# Designing a minibinder for a Vibrio DUF386 protein

The starting design is a helical minibinder of 90 residues, modelled against a DUF386 domain-containing protein from Vibrio.

Target: MIISKFGCSDNQALFSPLVNDIFDYVTSMDLDNLAPGKYDIKHIESDEAFFLVQEYETLEESQFGAEFHQTYTDVQFLLYGEERFGWAIASDEEYRILHRTCNFDQDRDIGFIGHNNNLLDLNENIMKPGAFYVFTPRTIHMPSLAISTPTKVKKIVIKIETSLLSDSVNFKPMSTVINESPNLWAVG

Starting binder: RLELLEADSPEEAARNVIHFMHNVQRAYPEVMSYEQRMAAKKALKHIYNMSEAERDALRDILRRAREYAAKHPKARMVKDAIEILEAVLQ

Structure prediction before any mutation:
């Protein structure tokens, strides 16, 4: 799990130029006035990145609604409201078991962990406006818990194909590279 | 999905469906609004004894879910929502 703020200079070291451009695009929009829904990112293919606008009421009760992903990494931040969320990092073996044992929704790249899962011992954090949270596919997370009483939140969830997060291993120039040796651009 | 309705009490069945619909709303925010989700939560507290107005709130969500699933065959959670809502509204 990564926690940062938009505009923080550390983001240039943590995320690829493409991902930082995505952050700039999304945060430049009039997000407070967007209705809940799925939105494209200008000049980005919809299978590379998109974002969701969510509005929901937090839940009083702990439920086994922890989730995980396969292809996309979530970048989540609140426009208003607050919530508690649980999280854990699944090992590669735990992750394979989860994918074999859940009904996975391929359209939204989401699976849910059932009751009696061995990942029930989650860490807890509070999400409030002012920071963003990055959940990679192996970062199990259980959002939407009320701090004290249920309250309305508005959340942005940017979905980014995970290989796009960093330059260090996955950066390649467009269209000119079919048999090229690994690129060392991000090593420096 | 239909397993959620096999609870030992109406209160447990309601809680199971409310939680599932919450997850559907978050994954598919274009399918139901905040207001529709809140109306559904209120209706589902009376899951086996809903008024016609409460049933209409669920029917509106069901209609939207069917429209969405017709265009999005991979939207498994929306299809599961359709099955559950159909069973609740019988």
């Amino acid at each position: 799990m990564i926690i940062s703020k938009f505009g923080c200079s550390d983001n240039q070291a943590l995320f690829s130029p493409l991902v930082n451009d995505i952050f700039d695009y999304v945060t430049s929009m009039d997000l407070d006035n967007l209705a809940p829904g799925k939105y494209d990112i200008k000049h980005i293919e919809s299978d590379e990145a998109f974002f969701l606008v969510q509005e929901y009421e937090t839940l009083e009760e702990s439920q086994f609604g922890a989730e995980f992903h396969q292809t996309y990494t979530d970048v989540q931040f609140l426009l208003y409201g607050e919530e508690r969320f649980g999280w854990a990092i699944a090992s590669d073996e735990e992750y394979r078991i989860l994918h074999r044992t859940c009904n996975f929704d391929q359209d939204r790249d989401i699976g849910f962990i059932g009751h009696n899962n061995n990942l029930l011992d989650l860490n807890e954090n509070i999400m409030k406006p002012g920071a963003f949270y990055v959940f990679t596919p192996r970062t199990i997370h259980m959002p939407s818990l009320a701090i004290s009483t249920p309250t309305k939140v508005k959340k942005i969830v940017i979905k980014i194909e995970t290989s796009l997060l960093s330059d260090s291993v996955n950066f390649k120039p467009m269209s000119t590279v079919i048999n090229e040796s690994p690129n060392l651009w991000a090593v420096g | 999905r239909l397993e959620l309705l096999e609870a030992d009490s109406p209160e447990e069945a309601a809680r199971n469906v409310i939680h599932f619909m919450h997850n559907v709303q978050r994954a598919y925010p274009e399918v139901m609004s905040y207001e529709q989700r809140m109306a559904a939560k209120k209706a589902l507290k009376h899951i086996y004894n809903m008024s016609e107005a409460e049933r209409d709130a669920l029917r509106d969500i069901l209609r939207r879910a069917r429209e969405y699933a017709a265009k999005h065959p991979k939207a498994r959670m929306v299809k599961d929502a359709i099955e559950i809502l159909e069973a609740v509204l019988q």

The binder's first helix and the loop after it lie across the target's strands and neighbouring loops. Binder Arg26 pairs with target Glu67, and binder Pro29 rests on target Pro36, Gly37 and Leu52 to Gln54. The second helix meets target Glu57, while the third and fourth approach the target loop carrying Asp105, Asp107 and Arg108.

All structures and outcomes here are computed, not measured. Each round makes substitutions in the template, the best binder so far, which stays in place unless bettered.

## Round 1: R26M, H72Y

Is this variant predicted to bind worse than the template? Yes, much worse, with no reliable placement on the target. Arg26 forms a salt bridge with target Glu67 and lies against target Tyr56, whereas His72 only grazes target Asp107. Methionine is uncharged, so losing the bridge is a plausible, though unproven, cause.

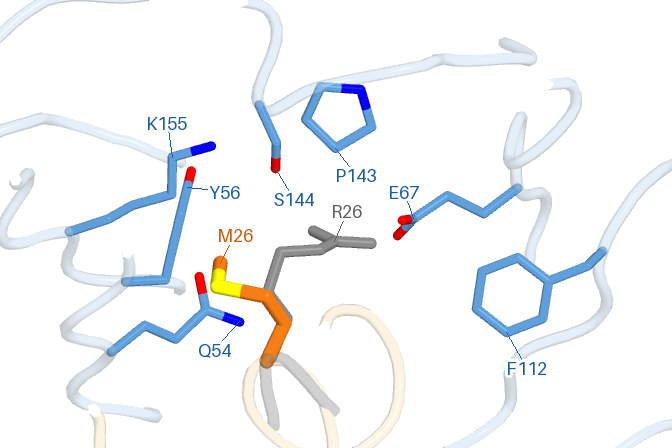
R26M overlaid on the template's pose near target Gln54, Tyr56 and Glu67, with the old side chain gray, the new one orange and target residues blue. Throughout, dashed lines are the polar contacts of just the one model drawn; a bond that most other predictions lack is treated as absent in the text.

## Round 2: Y28K, P29H, E30T

Do these substitutions tighten or loosen modelled binding? They loosen it greatly, leaving the pose uncertain. In the template, Tyr28 hydrogen-bonds to target Asp105 and Asp107, Pro29 fits against the strands, and Glu30 pairs with target Arg108. Any of these could be missed.

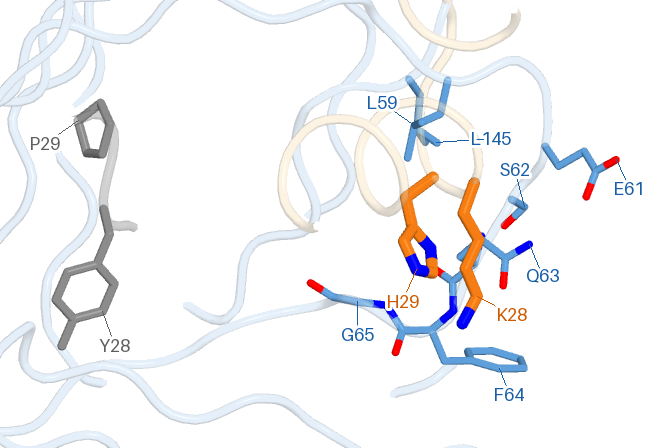
Y28K and P29H overlaid on the template's pose, with target Leu59, Glu61 and Phe64.

## Round 3: Y28P, Y68L

Briefly, what do these do to predicted binding? They impair it severely, and no dependable complex emerges. Both tyrosines hydrogen-bond to target Asp107, and Tyr68 also bonds to target Arg108. Neither proline nor leucine has a hydroxyl to take over.

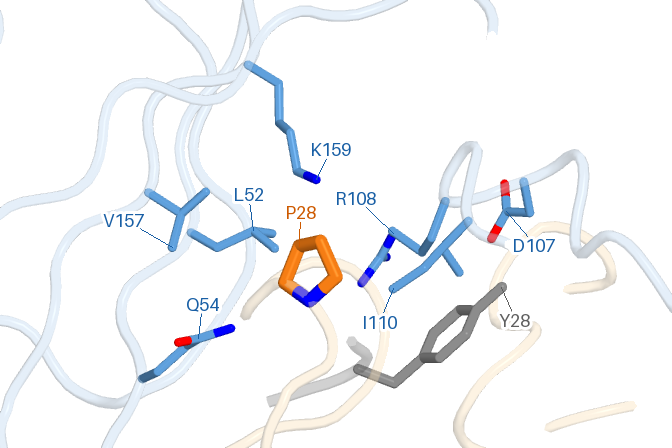
Y28P overlaid on the template's pose near target Asp107, Arg108 and Ile110.

## Round 4: H22K, N23W

What happens when the binder carries this pair? Predicted binding deteriorates sharply, without a settled pose. His22 nestles against target Tyr56 and Leu59 and hydrogen-bonds to target Ser144, while Asn23 touches target Phe112. A charged lysine and a bulky tryptophan may fit poorly here.

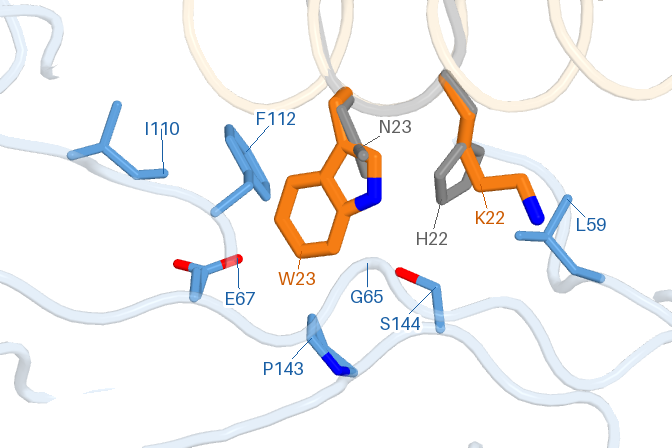
N23W and H22K overlaid on the template's pose near target Leu59, Phe112 and Ser144.

## Round 5: R26L, P29E, M38A

Is this variant expected to bind worse than the template? Yes, far worse, and its position is unresolved. Leucine cannot pair with target Glu67, glutamate puts charge where Pro29 meets a largely nonpolar patch, and alanine shortens the side chain touching target Glu57. Their effects cannot be separated.

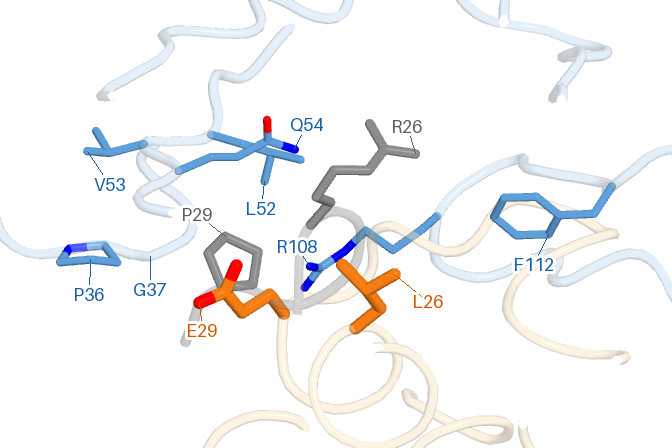
P29E and R26L overlaid on the template's pose near target Pro36, Leu52 and Gln54.

## Round 6: H19Q, A27Q

With these, is modelled binding tightened or loosened? Tightened, by the look of it, and the variant becomes the template. His19 rested on target Leu59 and Gln63; Gln19 hydrogen-bonds to target Ser62 and the Gln63 backbone and lies against target Phe64. Gln27 keeps alanine's backbone bond to target Arg108 and also reaches target Ile110.

Glutamine's flexible stem and polar tip seem to suit these mixed surfaces, although neither substitution can be credited alone. The gain comes despite Arg15 losing its salt bridge with target Glu61.

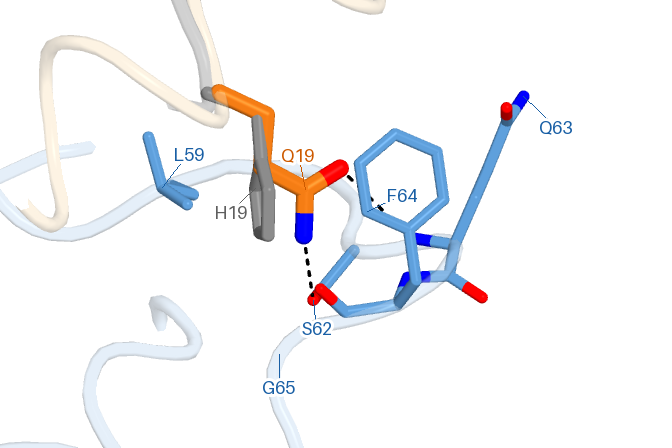
H19Q beside target Ser62, Gln63 and Phe64.

## Round 7: Q25I, R26Q, Y28E

In short, how do these affect predicted binding? They impair it badly, leaving no trustworthy pose. Isoleucine cannot reproduce Gln25's hydrogen bond to the target Glu55 backbone, and Gln26 lacks a charge for target Glu67. Glu28 may also be repelled by target Asp105 and Asp107.

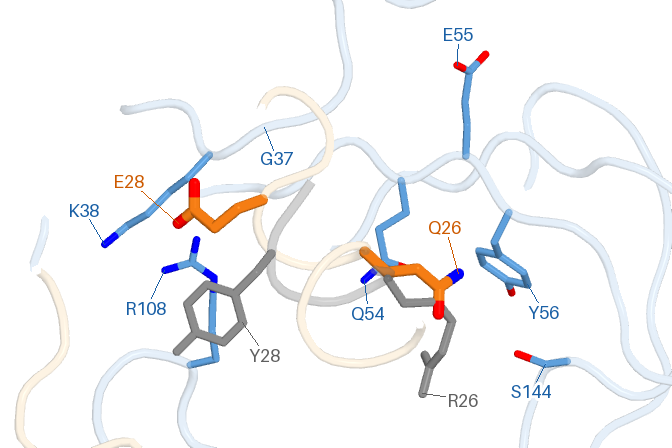
R26Q and Y28E overlaid on the template's pose, with target Gln54, Tyr56 and Arg108.

## Round 8: Q25Y, M38Q, A75S

What becomes of binding with these substitutions? It is predicted to deteriorate greatly. Tyr25 keeps the bond to the target Glu55 backbone and adds contact with target Tyr56, and Ser75 gains a hydrogen bond to target Asp107. Contact with target Glu57 fades at binder positions 34 and 38, but that hardly explains so large a drop.

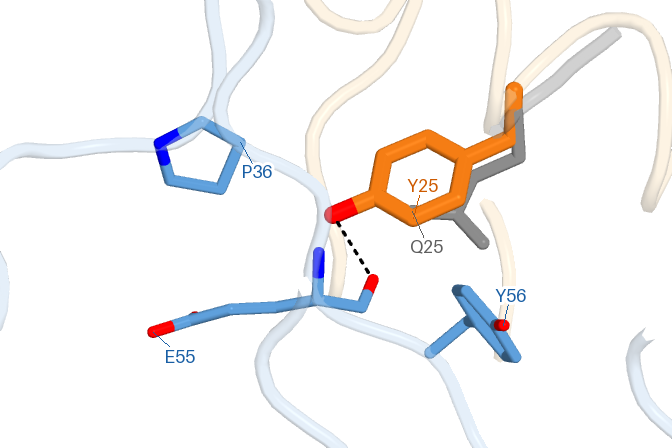
Q25Y beside target Pro36, Glu55 and Tyr56.

## Round 9: H22L, Q25F, R26H

Does this variant bind worse than the template in the model? Yes, by a wide margin, and it finds no convincing position. Leucine and phenylalanine cannot make the side-chain hydrogen bonds to target Ser144 and Glu55. Histidine, short and mostly neutral, probably cannot replace arginine opposite target Glu67.

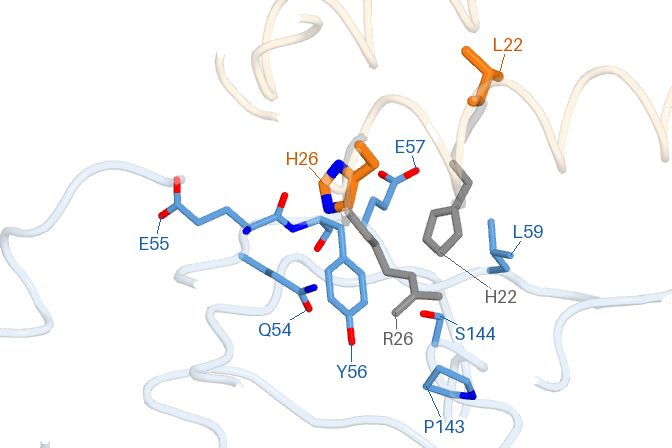
R26H and H22L overlaid on the template's pose near target Tyr56, Leu59 and Ser144.

## Round 10: Q19M, Y68Q, M77Y

Is predicted binding tightened or loosened here? It is loosened considerably. Met19 still touches target Phe64 but loses the bonds to target Ser62 and Gln63, and Gln68 gives up those to target Asp107 and Arg108. Tyr77 adds backbone contacts through hydrogen bonds to target Asn103 and Phe112, apparently without compensating.

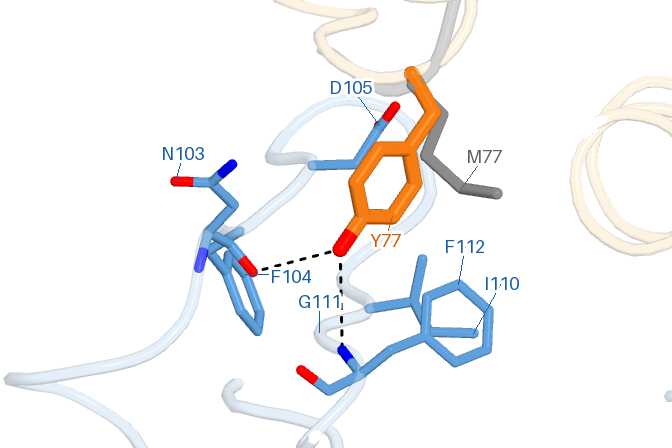
M77Y among target Asn103, Asp105, Ile110 and Phe112.

## Round 11: N16I, A75H, M77K

Briefly, what is the computed effect on binding? It is heavily impaired, with the pose in doubt. In the template, Asn16 touches target Phe64, Ala75 touches target Asp107, and Met77 lies against target Asp105 and Phe112. Histidine may crowd its site, or lysine may suit the aromatic neighbour poorly.

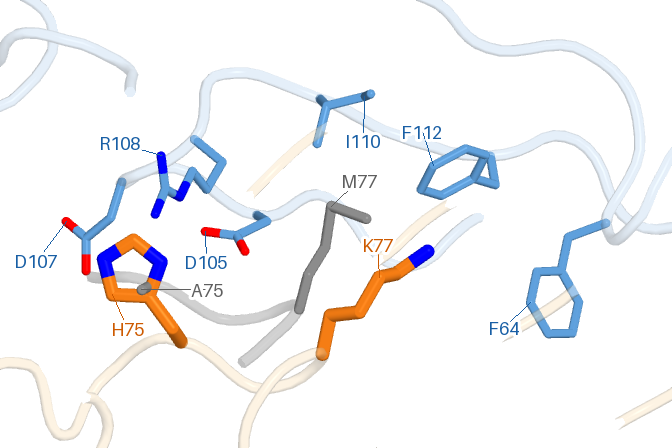
M77K and A75H with target Asp105, Asp107 and Phe112.

## Round 12: R37M, I61V, R76Q

What happens when the binder carries these three? Predicted binding improves, making this the new template. Gln76 keeps arginine's contacts with target Asn103 and Asp105 and adds target Phe104, while binder Asp80 gains a hydrogen bond to target Asn103. Neither Met37 nor Val61 touches the target consistently. A closer fit of the fourth helix may contribute, but no substitution is isolated.

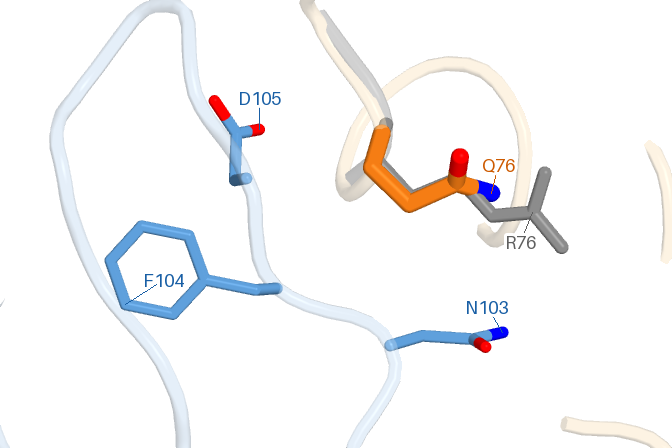
R76Q beside target Asn103, Phe104 and Asp105.

## Round 13: N16I, R26Y, M38N

Is this variant predicted to bind worse than the template? Yes, far worse, with no clear docking position. Asn16 only brushes target Phe64, and Met38 rests on target Glu57. Tyr26 seems the likelier culprit, since it cannot supply a positive partner for target Glu67.

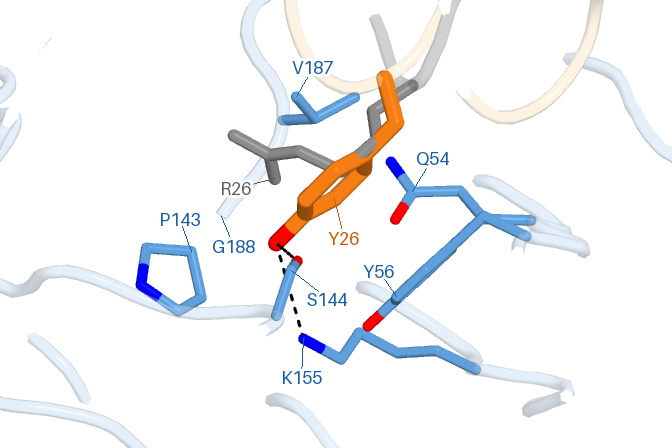
R26Y with target Gln54, Tyr56 and Ser144.

## Round 14: I18F, Q25K, K74R

Do these tighten or loosen modelled binding? Seemingly neither, so the template stays. Phe18 gains contact with target Leu59, Lys25 loses the bond to target Glu55, and Arg74 touches target Asp107 without lysine's backbone bonds. Gln19 and His22 exchange their bonds to target serines for bonds to target backbone. Gains and losses may cancel.

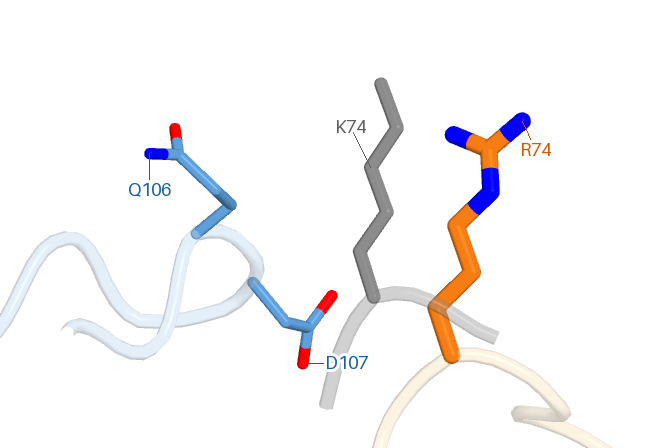
K74R beside target Gln106 and Asp107.

## Round 15: E30H, V78R

In brief, what do these mean for predicted binding? They impair it greatly, and the binder has no reliable pose. Histidine removes the negative charge that pairs with target Arg108. Val78 scarcely reaches target Asp105, so a long, charged arginine there might instead disturb the binder's own packing.

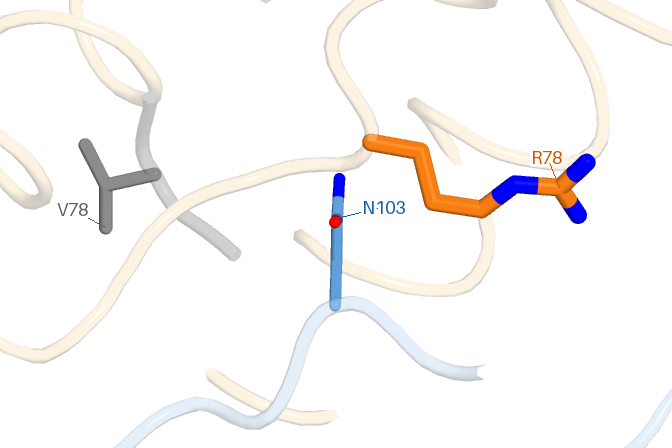
V78R overlaid on the template's pose, with target Asn103.

## Round 16: N16D, R26Q, Y68H

What happens to binding with this combination? It is expected to deteriorate steeply, with no credible complex. Gln26 again forfeits the salt bridge with target Glu67, and His68 may fall short of target Asp107, which tyrosine reaches. Asp16 adds charge near target Phe64.

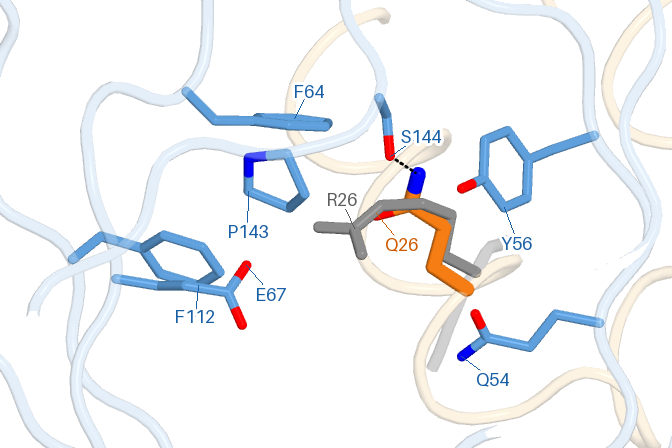
R26Q with target Gln54, Tyr56 and Glu67.

## Round 17: Q27E, Y34F

Is this variant predicted to bind worse than the template? No, it is about equivalent, and the template stays. Glu27 gains a hydrogen bond to target Gln54 but sits near the like charge of target Glu67, perhaps offsetting it. Phe34 loses contact with target Glu55 yet still rests on target Tyr56, Glu57 and Lys152, suggesting that the hydroxyl is dispensable.

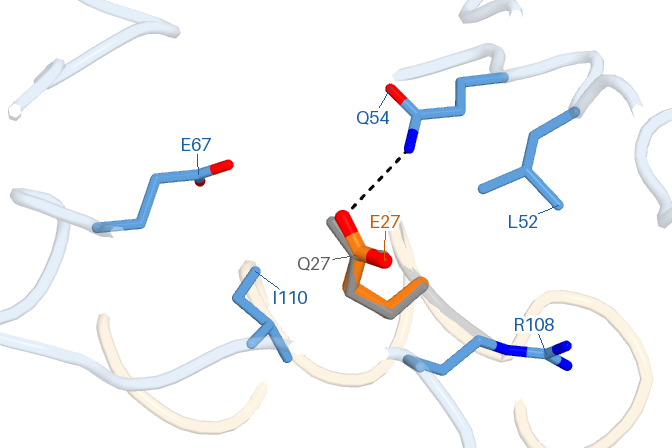
Q27E among target Gln54, Glu67, Arg108 and Ile110.

## Round 18: E3D, Y34F, M38Q

With these, is predicted binding tightened or loosened? Tightened, it appears, and the variant becomes the template. Position 3 makes no lasting target contact before or after. Phe34 lies on target Glu55, Tyr56 and Lys152, while it and Gln38 largely release target Glu57. Binder Gln25, Gln27 and Pro29 gain packing, but Lys41 loses its salt bridge with target Glu57, and Tyr68 its bond to target Asp107.

These trades do not clearly explain the gain. M38Q is evidently tolerable here, which casts suspicion on its partners in round 8.

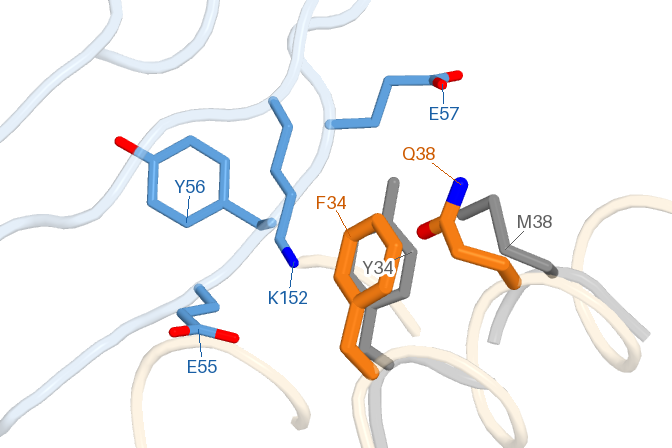
Y34F and M38Q beside target Glu55, Tyr56, Glu57 and Lys152.

## The resulting design

The best design carries E3D, H19Q, A27Q, Y34F, R37M, M38Q, I61V and R76Q. It is predicted to bind far better than the start, with a confidently modelled interface.

Final binder: RLDLLEADSPEEAARNVIQFMHNVQRQYPEVMSFEQMQAAKKALKHIYNMSEAERDALRDVLRRAREYAAKHPKAQMVKDAIEILEAVLQ

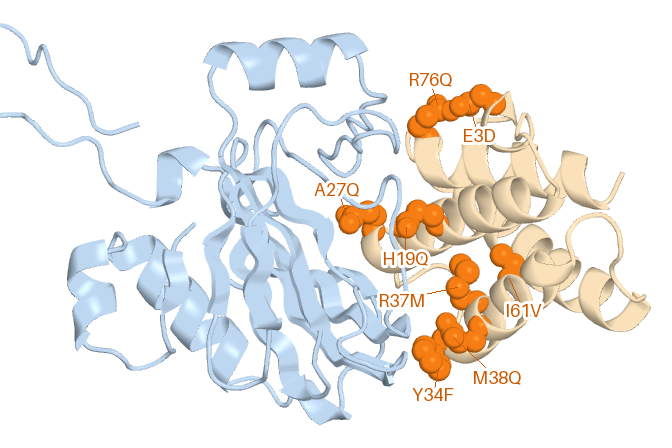
The final complex, with the target pale blue, the binder pale orange and side chains that differ from the start as orange spheres.

## What this target wants from a binder

The predictions favor keeping binder Arg26 opposite target Glu67 and binder Glu30 opposite target Arg108. Between them, Tyr28 supplies a hydroxyl for target Asp107, and Pro29 a compact nonpolar ring for the strands. His22, Tyr68 and Met77 also appear worth keeping, for target Ser144, Arg108 and Phe112 respectively. Every variant altering one of these positions fares much worse, though always with other substitutions present.

The predictions also favor glutamine at binder positions 19 and 27, reaching target Ser62, Phe64 and Ile110, and an aromatic ring at 34 against target Tyr56. Close contact with target Glu57 seems optional.

They argue against neutralizing the central salt bridges, stripping the hydroxyls from Tyr28 and Tyr68, or placing large hydrophobic residues at binder position 25. New contacts alone do not ensure better predicted binding.